Engineer: The target is RecX, a recombination regulator from Betaproteobacteria. Its site is a mostly helical surface where arginines sit beside nonpolar side chains, and the binder is a 90-residue minibinder.

The target sequence: MSALRDKLLNLLARREYSRAELWQRLVRETTGEVEQQQLAALLDDYQARGWLSDRRFAQAWVNSHLRRHGSLRLRQDLAQRGVSREDIAEALAELPDELSRAREVWQRKFGQLPQDQKEYAKQMRFLASRGFAFDIAQQVLKPPRE

The starting binder: MSEKEEFEELFDEILLEILQKLNKIKSLKGLSEEERIEAYRFFMEIQEKMEKLLEKARSSEEVPEYLKEELEYFIDQVEDFIERFKRRRR

Predicted complex (target, then binder):
Amino acid sequence: MSALRDKLLNLLARREYSRAELWQRLVRETTGEVEQQQLAALLDDYQARGWLSDRRFAQAWVNSHLRRHGSLRLRQDLAQRGVSREDIAEALAELPDELSRAREVWQRKFGQLPQDQKEYAKQMRFLASRGFAFDIAQQVLKPPRE
Amino acid sequence: MSEKEEFEELFDEILLEILQKLNKIKSLKGLSEEERIEAYRFFMEIQEKMEKLLEKARSSEEVPEYLKEELEYFIDQVEDFIERFKRRRR
């Protein structure tokens, strides 16, 4: 337990984590169900003290990625890390306009509308891979004339 | 044509199919049960195409890792569409 507590403190000293991330990192260092229950209790204690917060983790994640990633990717990343739907929705609620963010990302990468279908597909693929919904990406890009 | 170029062309073709389908769905003022089932089947076929493309790319040394990662991300998005159209409940 003291070794697990020390590792937990070292991780949290470096950045915010979700509870699920800390569980995944630390559970493989436990031996048996009793020690796993002790780890769960330790994480519960840290949450009660405010040293571990999924809400704070989600906000930090969004703040550090909002200029590069769209809402779909931000949502998926947070869900993968075990953040609740409520905490995700709260973290995303204060995001600037999605279309404006997509245009900024597009401007930095391309800056010129596609001139043929091949370029259109390429630019669409990039925006979608950054987590912008297809309809947002379509508003940023206009299909080229044939 | 290189394996990278072939991968990119197939990927782009699949993306254009998705975009065309989404445009048709958006132009409808609601989906009938038949249209919902058709959309579900369409995205199931798209997923199969994408998974086959990814499998082929993983056996290739010429397809860069970032392209495989982009395709994996799209497969996740297609899974969301499949779930959306699998059942329409509220």

How do they meet?

Analyst: The structures here are computed, not measured, as is every verdict on whether a mutation strengthens, weakens or maintains binding. Binder helix 1 lies along target Y120, A121, M124, R125 and Q138. Helix 3 covers target R73, Q76, A128 and S129 and also reaches R125, and both helices touch target F134. Each variant is built on the current lead, initially this design, and compared with it.

Engineer: What happens with L15→Y/K26→E/E70→S?

Analyst: In helix 1, binder L15 rests against target M124, R125 and F134, while K26 has no stable partner. In helix 3, E70 forms a salt bridge with target R125 and touches S129. The variant's predicted binding is weaker. It has no reliable bound structure, and the effects of the three mutations cannot be separated.

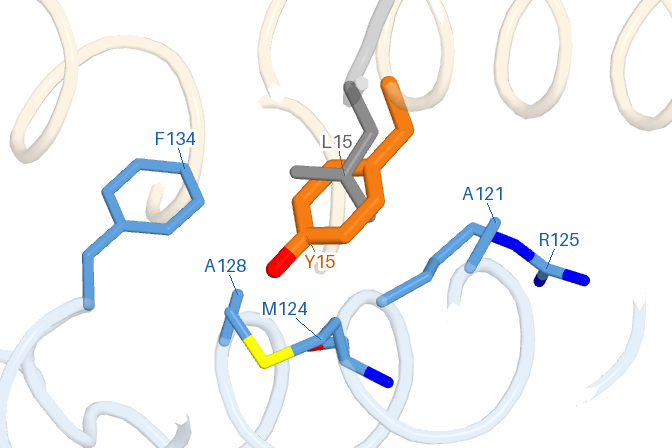
L15→Y with target A121, M124, R125, A128 and F134, showing the old side chain in gray, the new in orange and target residues in blue. In every panel, a dashed line is a polar contact in that particular model; the description keeps to bonds found in a majority of the models.

Engineer: And D76→L, in helix 3?

Analyst: Binder D76 makes no lasting contact with the target. The mutation is expected to enhance affinity, so this becomes the current lead. The leucine lies against target Q76, probably covering surface that the short, charged aspartate leaves open. The gain comes even though binder L15 loses target F134, and binder F74 loses target R125 and S129.

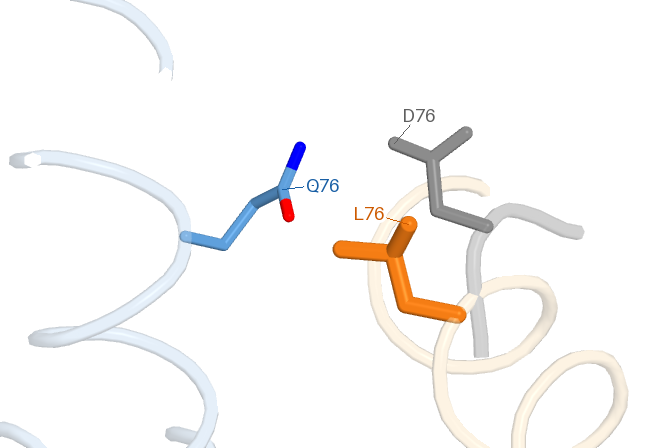
D76→L beside target Q76.

Engineer: What about shortening an acid, with E70→D?

Analyst: Binder E70 pairs with target R125 and touches S129. Predicted binding is about the same, and the lead keeps glutamate. Aspartate still touches S129 but bridges to target R130 instead, so one salt bridge may stand in for the other.

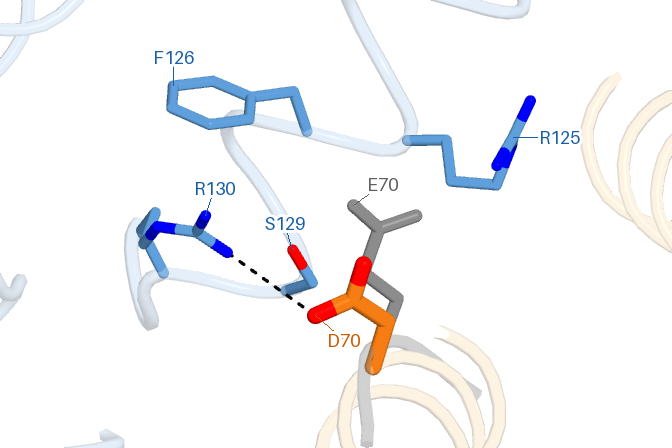
E70→D with target R125, F126, S129 and R130.

Engineer: How does L76→Y compare?

Analyst: Binder L76 leans on target Q76. The variant is level with the current lead by the score and is not kept. Tyrosine meets the same glutamine, suggesting that a larger ring has little more to gain here.

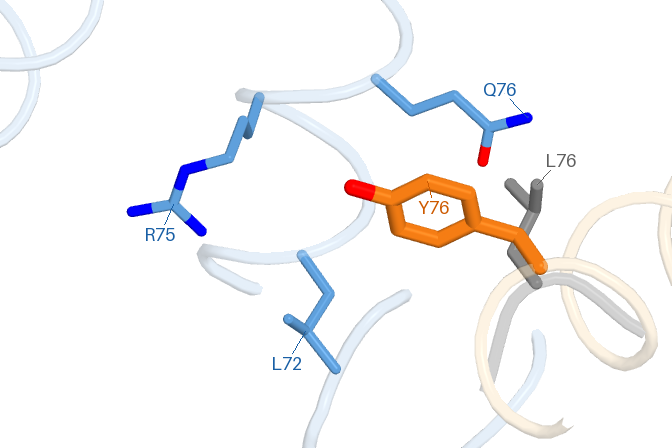
L76→Y with target L72, R75 and Q76.

Engineer: What if L15→G removes a side chain altogether?

Analyst: Binder L15 now sits against target A121, M124 and R125. Its removal is predicted to be harmless, though leucine stays in the lead. Glycine makes no stable contact, while binder V78 picks up target F134. That might compensate, but the contacts do not fully explain the tolerance.

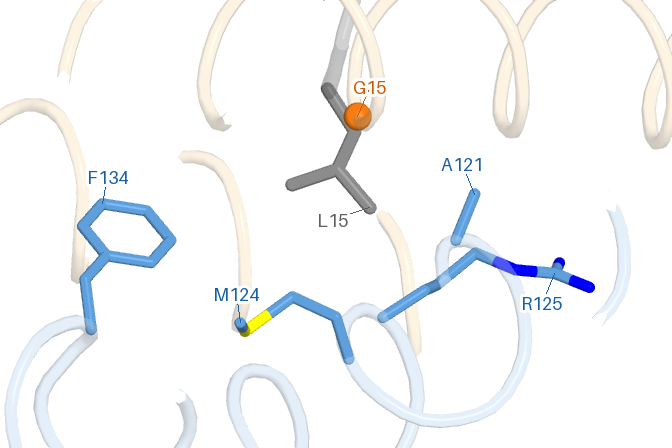
L15→G with target A121, M124, R125 and F134.

Engineer: And a positive charge, with L76→K?

Analyst: Again the leucine's partner is target Q76. Expected affinity hardly moves, and L76 remains. Lysine also lies against Q76, while binder L15 and L19 gain target F134 and binder E70 gains a bridge to target R130. Leucine, tyrosine and lysine all offer more hydrocarbon surface than aspartate, which may be why they fare alike.

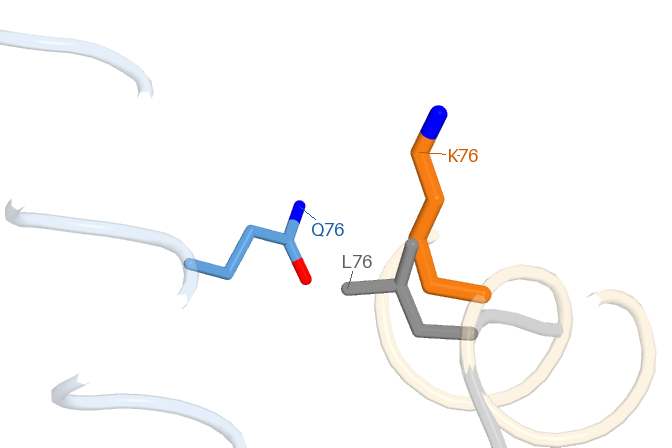
L76→K beside target Q76.

Engineer: What does E70→Y do?

Analyst: It replaces the binder glutamate that bridges to target R125 and touches S129. The mutation is predicted to be harmful and is dropped. No dependable bound arrangement emerges, so I can only infer that a bulky ring suits this spot poorly.

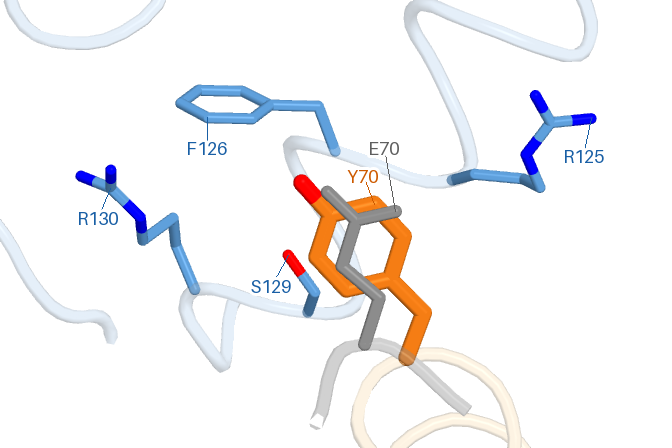
E70→Y with target R125, F126, S129 and R130.

Engineer: And E70→Q?

Analyst: Starting from the same contacts with target R125 and S129, predicted binding is essentially unchanged, and E70 stays. Glutamine keeps S129 but has no salt bridge. The charge therefore seems dispensable when a polar side chain of similar shape takes its place.

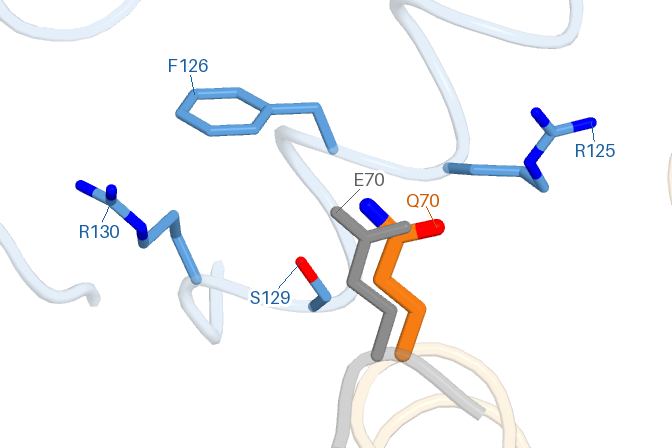
E70→Q with target R125, F126, S129 and R130.

Engineer: How does D12→N/E13→Q/Y73→W fare?

Analyst: In helix 1, binder D12 touches target A121 and bridges to R125, while E13 has no regular partner. In helix 3, binder Y73 lies against target R73 and S129 and hydrogen-bonds to target D77. The variant is superior by the score, and all three mutations enter the current lead.

Binder N12 keeps target A121 and hydrogen-bonds to R125, and Q13 remains free. Binder W73 gives up the hydrogen bond but spans target R73, Q76 and S129. Target R125 also gains a salt bridge from binder E8 and contact with binder F74. The broader ring or the rearrangement around R125 could be responsible, but no single mutation can be credited.

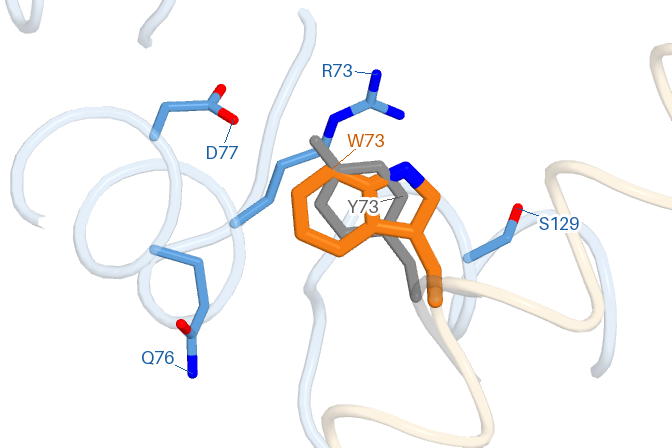
Y73→W with target R73, Q76, D77 and S129.

Engineer: What about E70→H on that background?

Analyst: Binder E70 still engages target R125 and S129. Histidine is expected to reduce affinity and is not adopted. It keeps S129 and loses the salt bridge, just as the tolerated glutamine does, so the contacts do not explain the difference. Its rigid ring may fit less well.

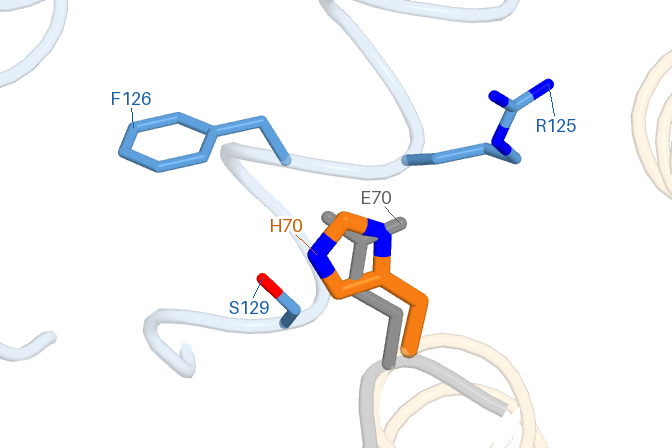
E70→H with target R125, F126 and S129.

Engineer: What comes of F11→Q/E70→L/F74→V?

Analyst: All three binder residues meet target R125, with F11 reaching it from helix 1. E70 also touches target S129, and F74, in helix 3, touches target A128 and F134. Predicted binding is far weaker, so the lead stands. The variant cannot be placed reliably on the target. Removing two rings and an acid around one arginine plausibly undoes that patch, though each mutation's share is unknown.

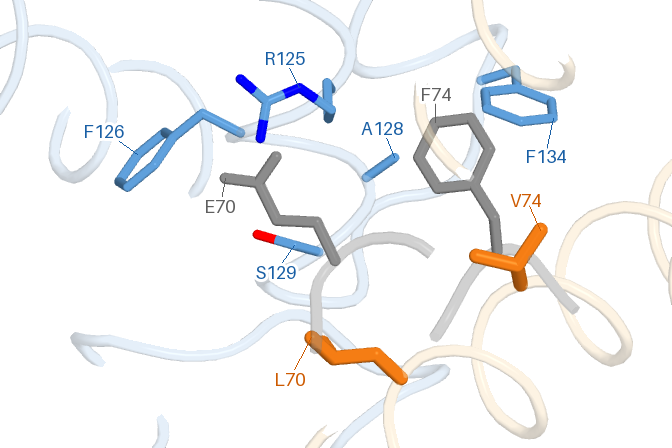
F74→V and E70→L with target R125, F126, A128, S129 and F134.

Engineer: And L19→F, in helix 1?

Analyst: Binder L19 nestles among target Y120, M124 and Q138. The mutation is predicted to be very harmful, and leucine stays. Phenylalanine retains Y120 and Q138, but both it and binder L15 lose target M124, despite new contacts elsewhere with target A121, R125 and F134. The ring may be too large to let the helix settle against the methionine.

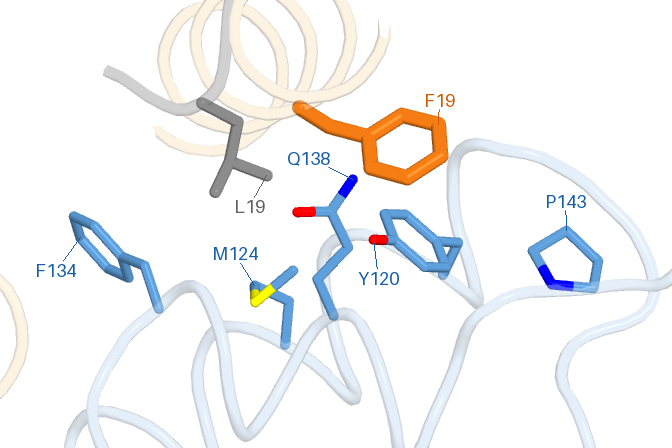
L19→F with target Y120, M124, F134, Q138 and P143.

Engineer: What does K26→R do, further along that helix?

Analyst: In the current lead, binder K26 hydrogen-bonds to target Q138. The two designs are comparable by the score, so lysine remains. Arginine makes the same bond, and binder Q77 gains target A133. Either long donor appears to serve.

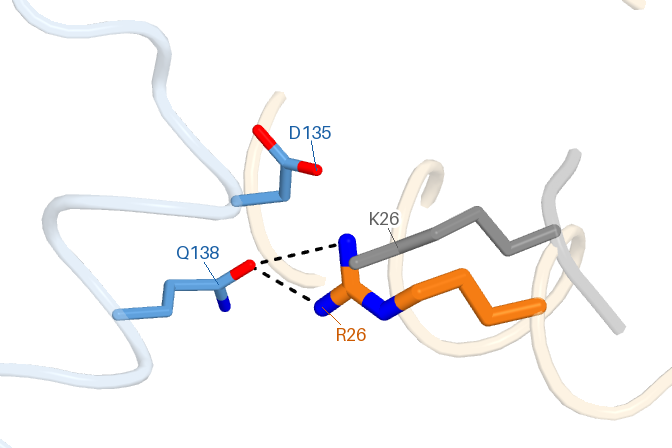
K26→R with target D135 and Q138.

Engineer: How about E8→D/L15→Y/F81→Y?

Analyst: In helix 1, binder E8 bridges to target R125, and L15 touches target A121 and M124. In helix 3, F81 rests on target F134. The combination is expected to reduce affinity sharply and is discarded. There is no trustworthy complex to inspect. Both variants containing L15→Y lose ground while glycine is tolerated, which hints at crowding, but the tyrosine never appears alone.

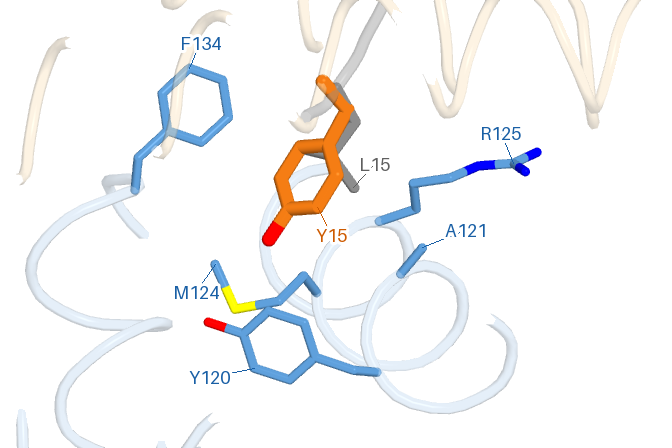
L15→Y with target Y120, A121, M124, R125 and F134.

Engineer: What happens with W73→R?

Analyst: Binder W73 covers target R73, Q76 and S129. The swap is predicted to be harmless, although it is not carried forward. The new arginine touches target R73 and S129 and forms a salt bridge with target D77. That attraction may offset the repulsion from nearby target R73.

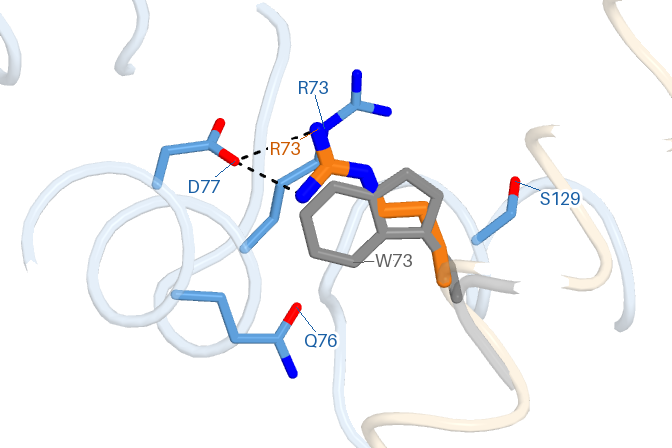
W73→R with target R73, Q76, D77 and S129.

Engineer: And Q77→H, one turn along helix 3?

Analyst: Binder Q77 touches target L72 and F134 and hydrogen-bonds to the backbone of target A128. Predicted binding is much stronger, making this the current lead. Histidine preserves all those interactions and adds close contact with A128 and the target's loop residue G131. Its flat ring probably fills the space better while still supplying the hydrogen bond.

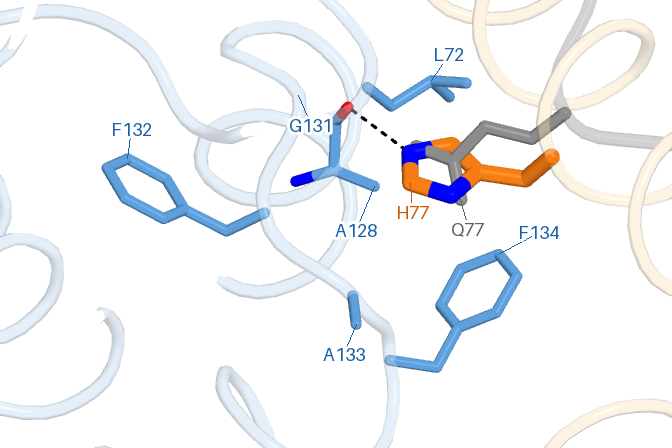
Q77→H with target L72, A128, G131, F132, A133 and F134.

Engineer: What about S59→A?

Analyst: Binder S59 is in helix 2 and has no persistent target contact. Expected affinity stays about the same, and serine is retained. Alanine finds no partner either, as one might expect away from the interface.

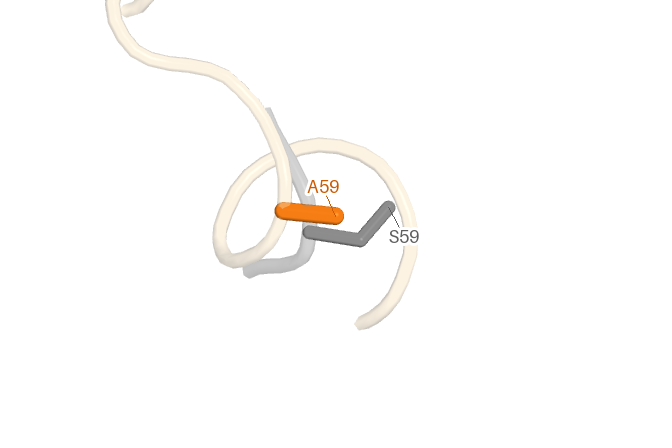
S59→A, with no target residue near enough to draw.

Engineer: How does W73→Q fare?

Analyst: The binder's tryptophan lies across target R73, Q76 and S129. The variant is far inferior by the score, so W73 stays. Glutamine keeps target R73 and S129 but loses Q76. Binder E70 also stops packing against target R125, while binder D80 gains target L72. Arginine loses Q76 too without a penalty, so the likely trouble is that glutamine offers neither a broad ring nor a salt bridge to target D77.

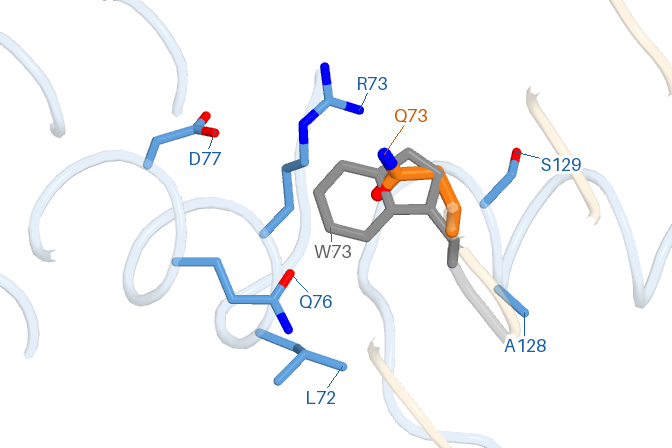
W73→Q with target L72, R73, Q76, D77, A128 and S129.

Engineer: Which design is best overall?

Analyst: The one carrying D12→N/E13→Q/Y73→W/D76→L/Q77→H. Its predicted binding is far stronger than the starting design's, and its interface is modelled with confidence.

Its sequence: MSEKEEFEELFNQILLEILQKLNKIKSLKGLSEEERIEAYRFFMEIQEKMEKLLEKARSSEEVPEYLKEELEWFILHVEDFIERFKRRRR

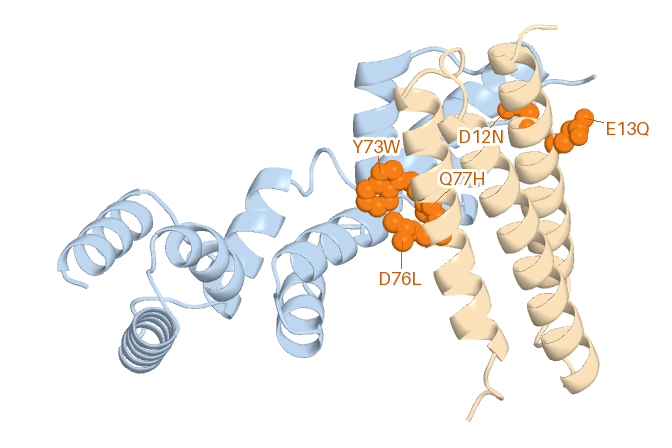
The whole final complex, with the target pale blue, the binder pale orange and side chains that differ from the start as orange spheres.

Engineer: So what does this target want from a binder?

Analyst: The predictions favor two helices that together surround target R125 and F134. Binder E8, N12 and E70 give the arginine polar partners, with F11 and F74 lying against it. Binder I18, L19, L22, F74 and F81 give the phenylalanine a nonpolar cover. Binder N23 adds a hydrogen bond to target Q138, and D80 a salt bridge to target R75.

The clearest preference is histidine at binder position 77, which combines ring packing with a bond to the target backbone. Position 73 favors tryptophan, or an arginine that reaches target D77. Position 76 accepts leucine, tyrosine or lysine against target Q76. Position 19 favors leucine, and position 70 takes glutamate, aspartate or glutamine.

The predictions argue against phenylalanine at binder position 19, tyrosine or histidine at 70, glutamine at 73 and aspartate at 76. Tyrosine at 15 and the loss of the rings at 11 and 74 also look risky, though that evidence comes only from combined mutations.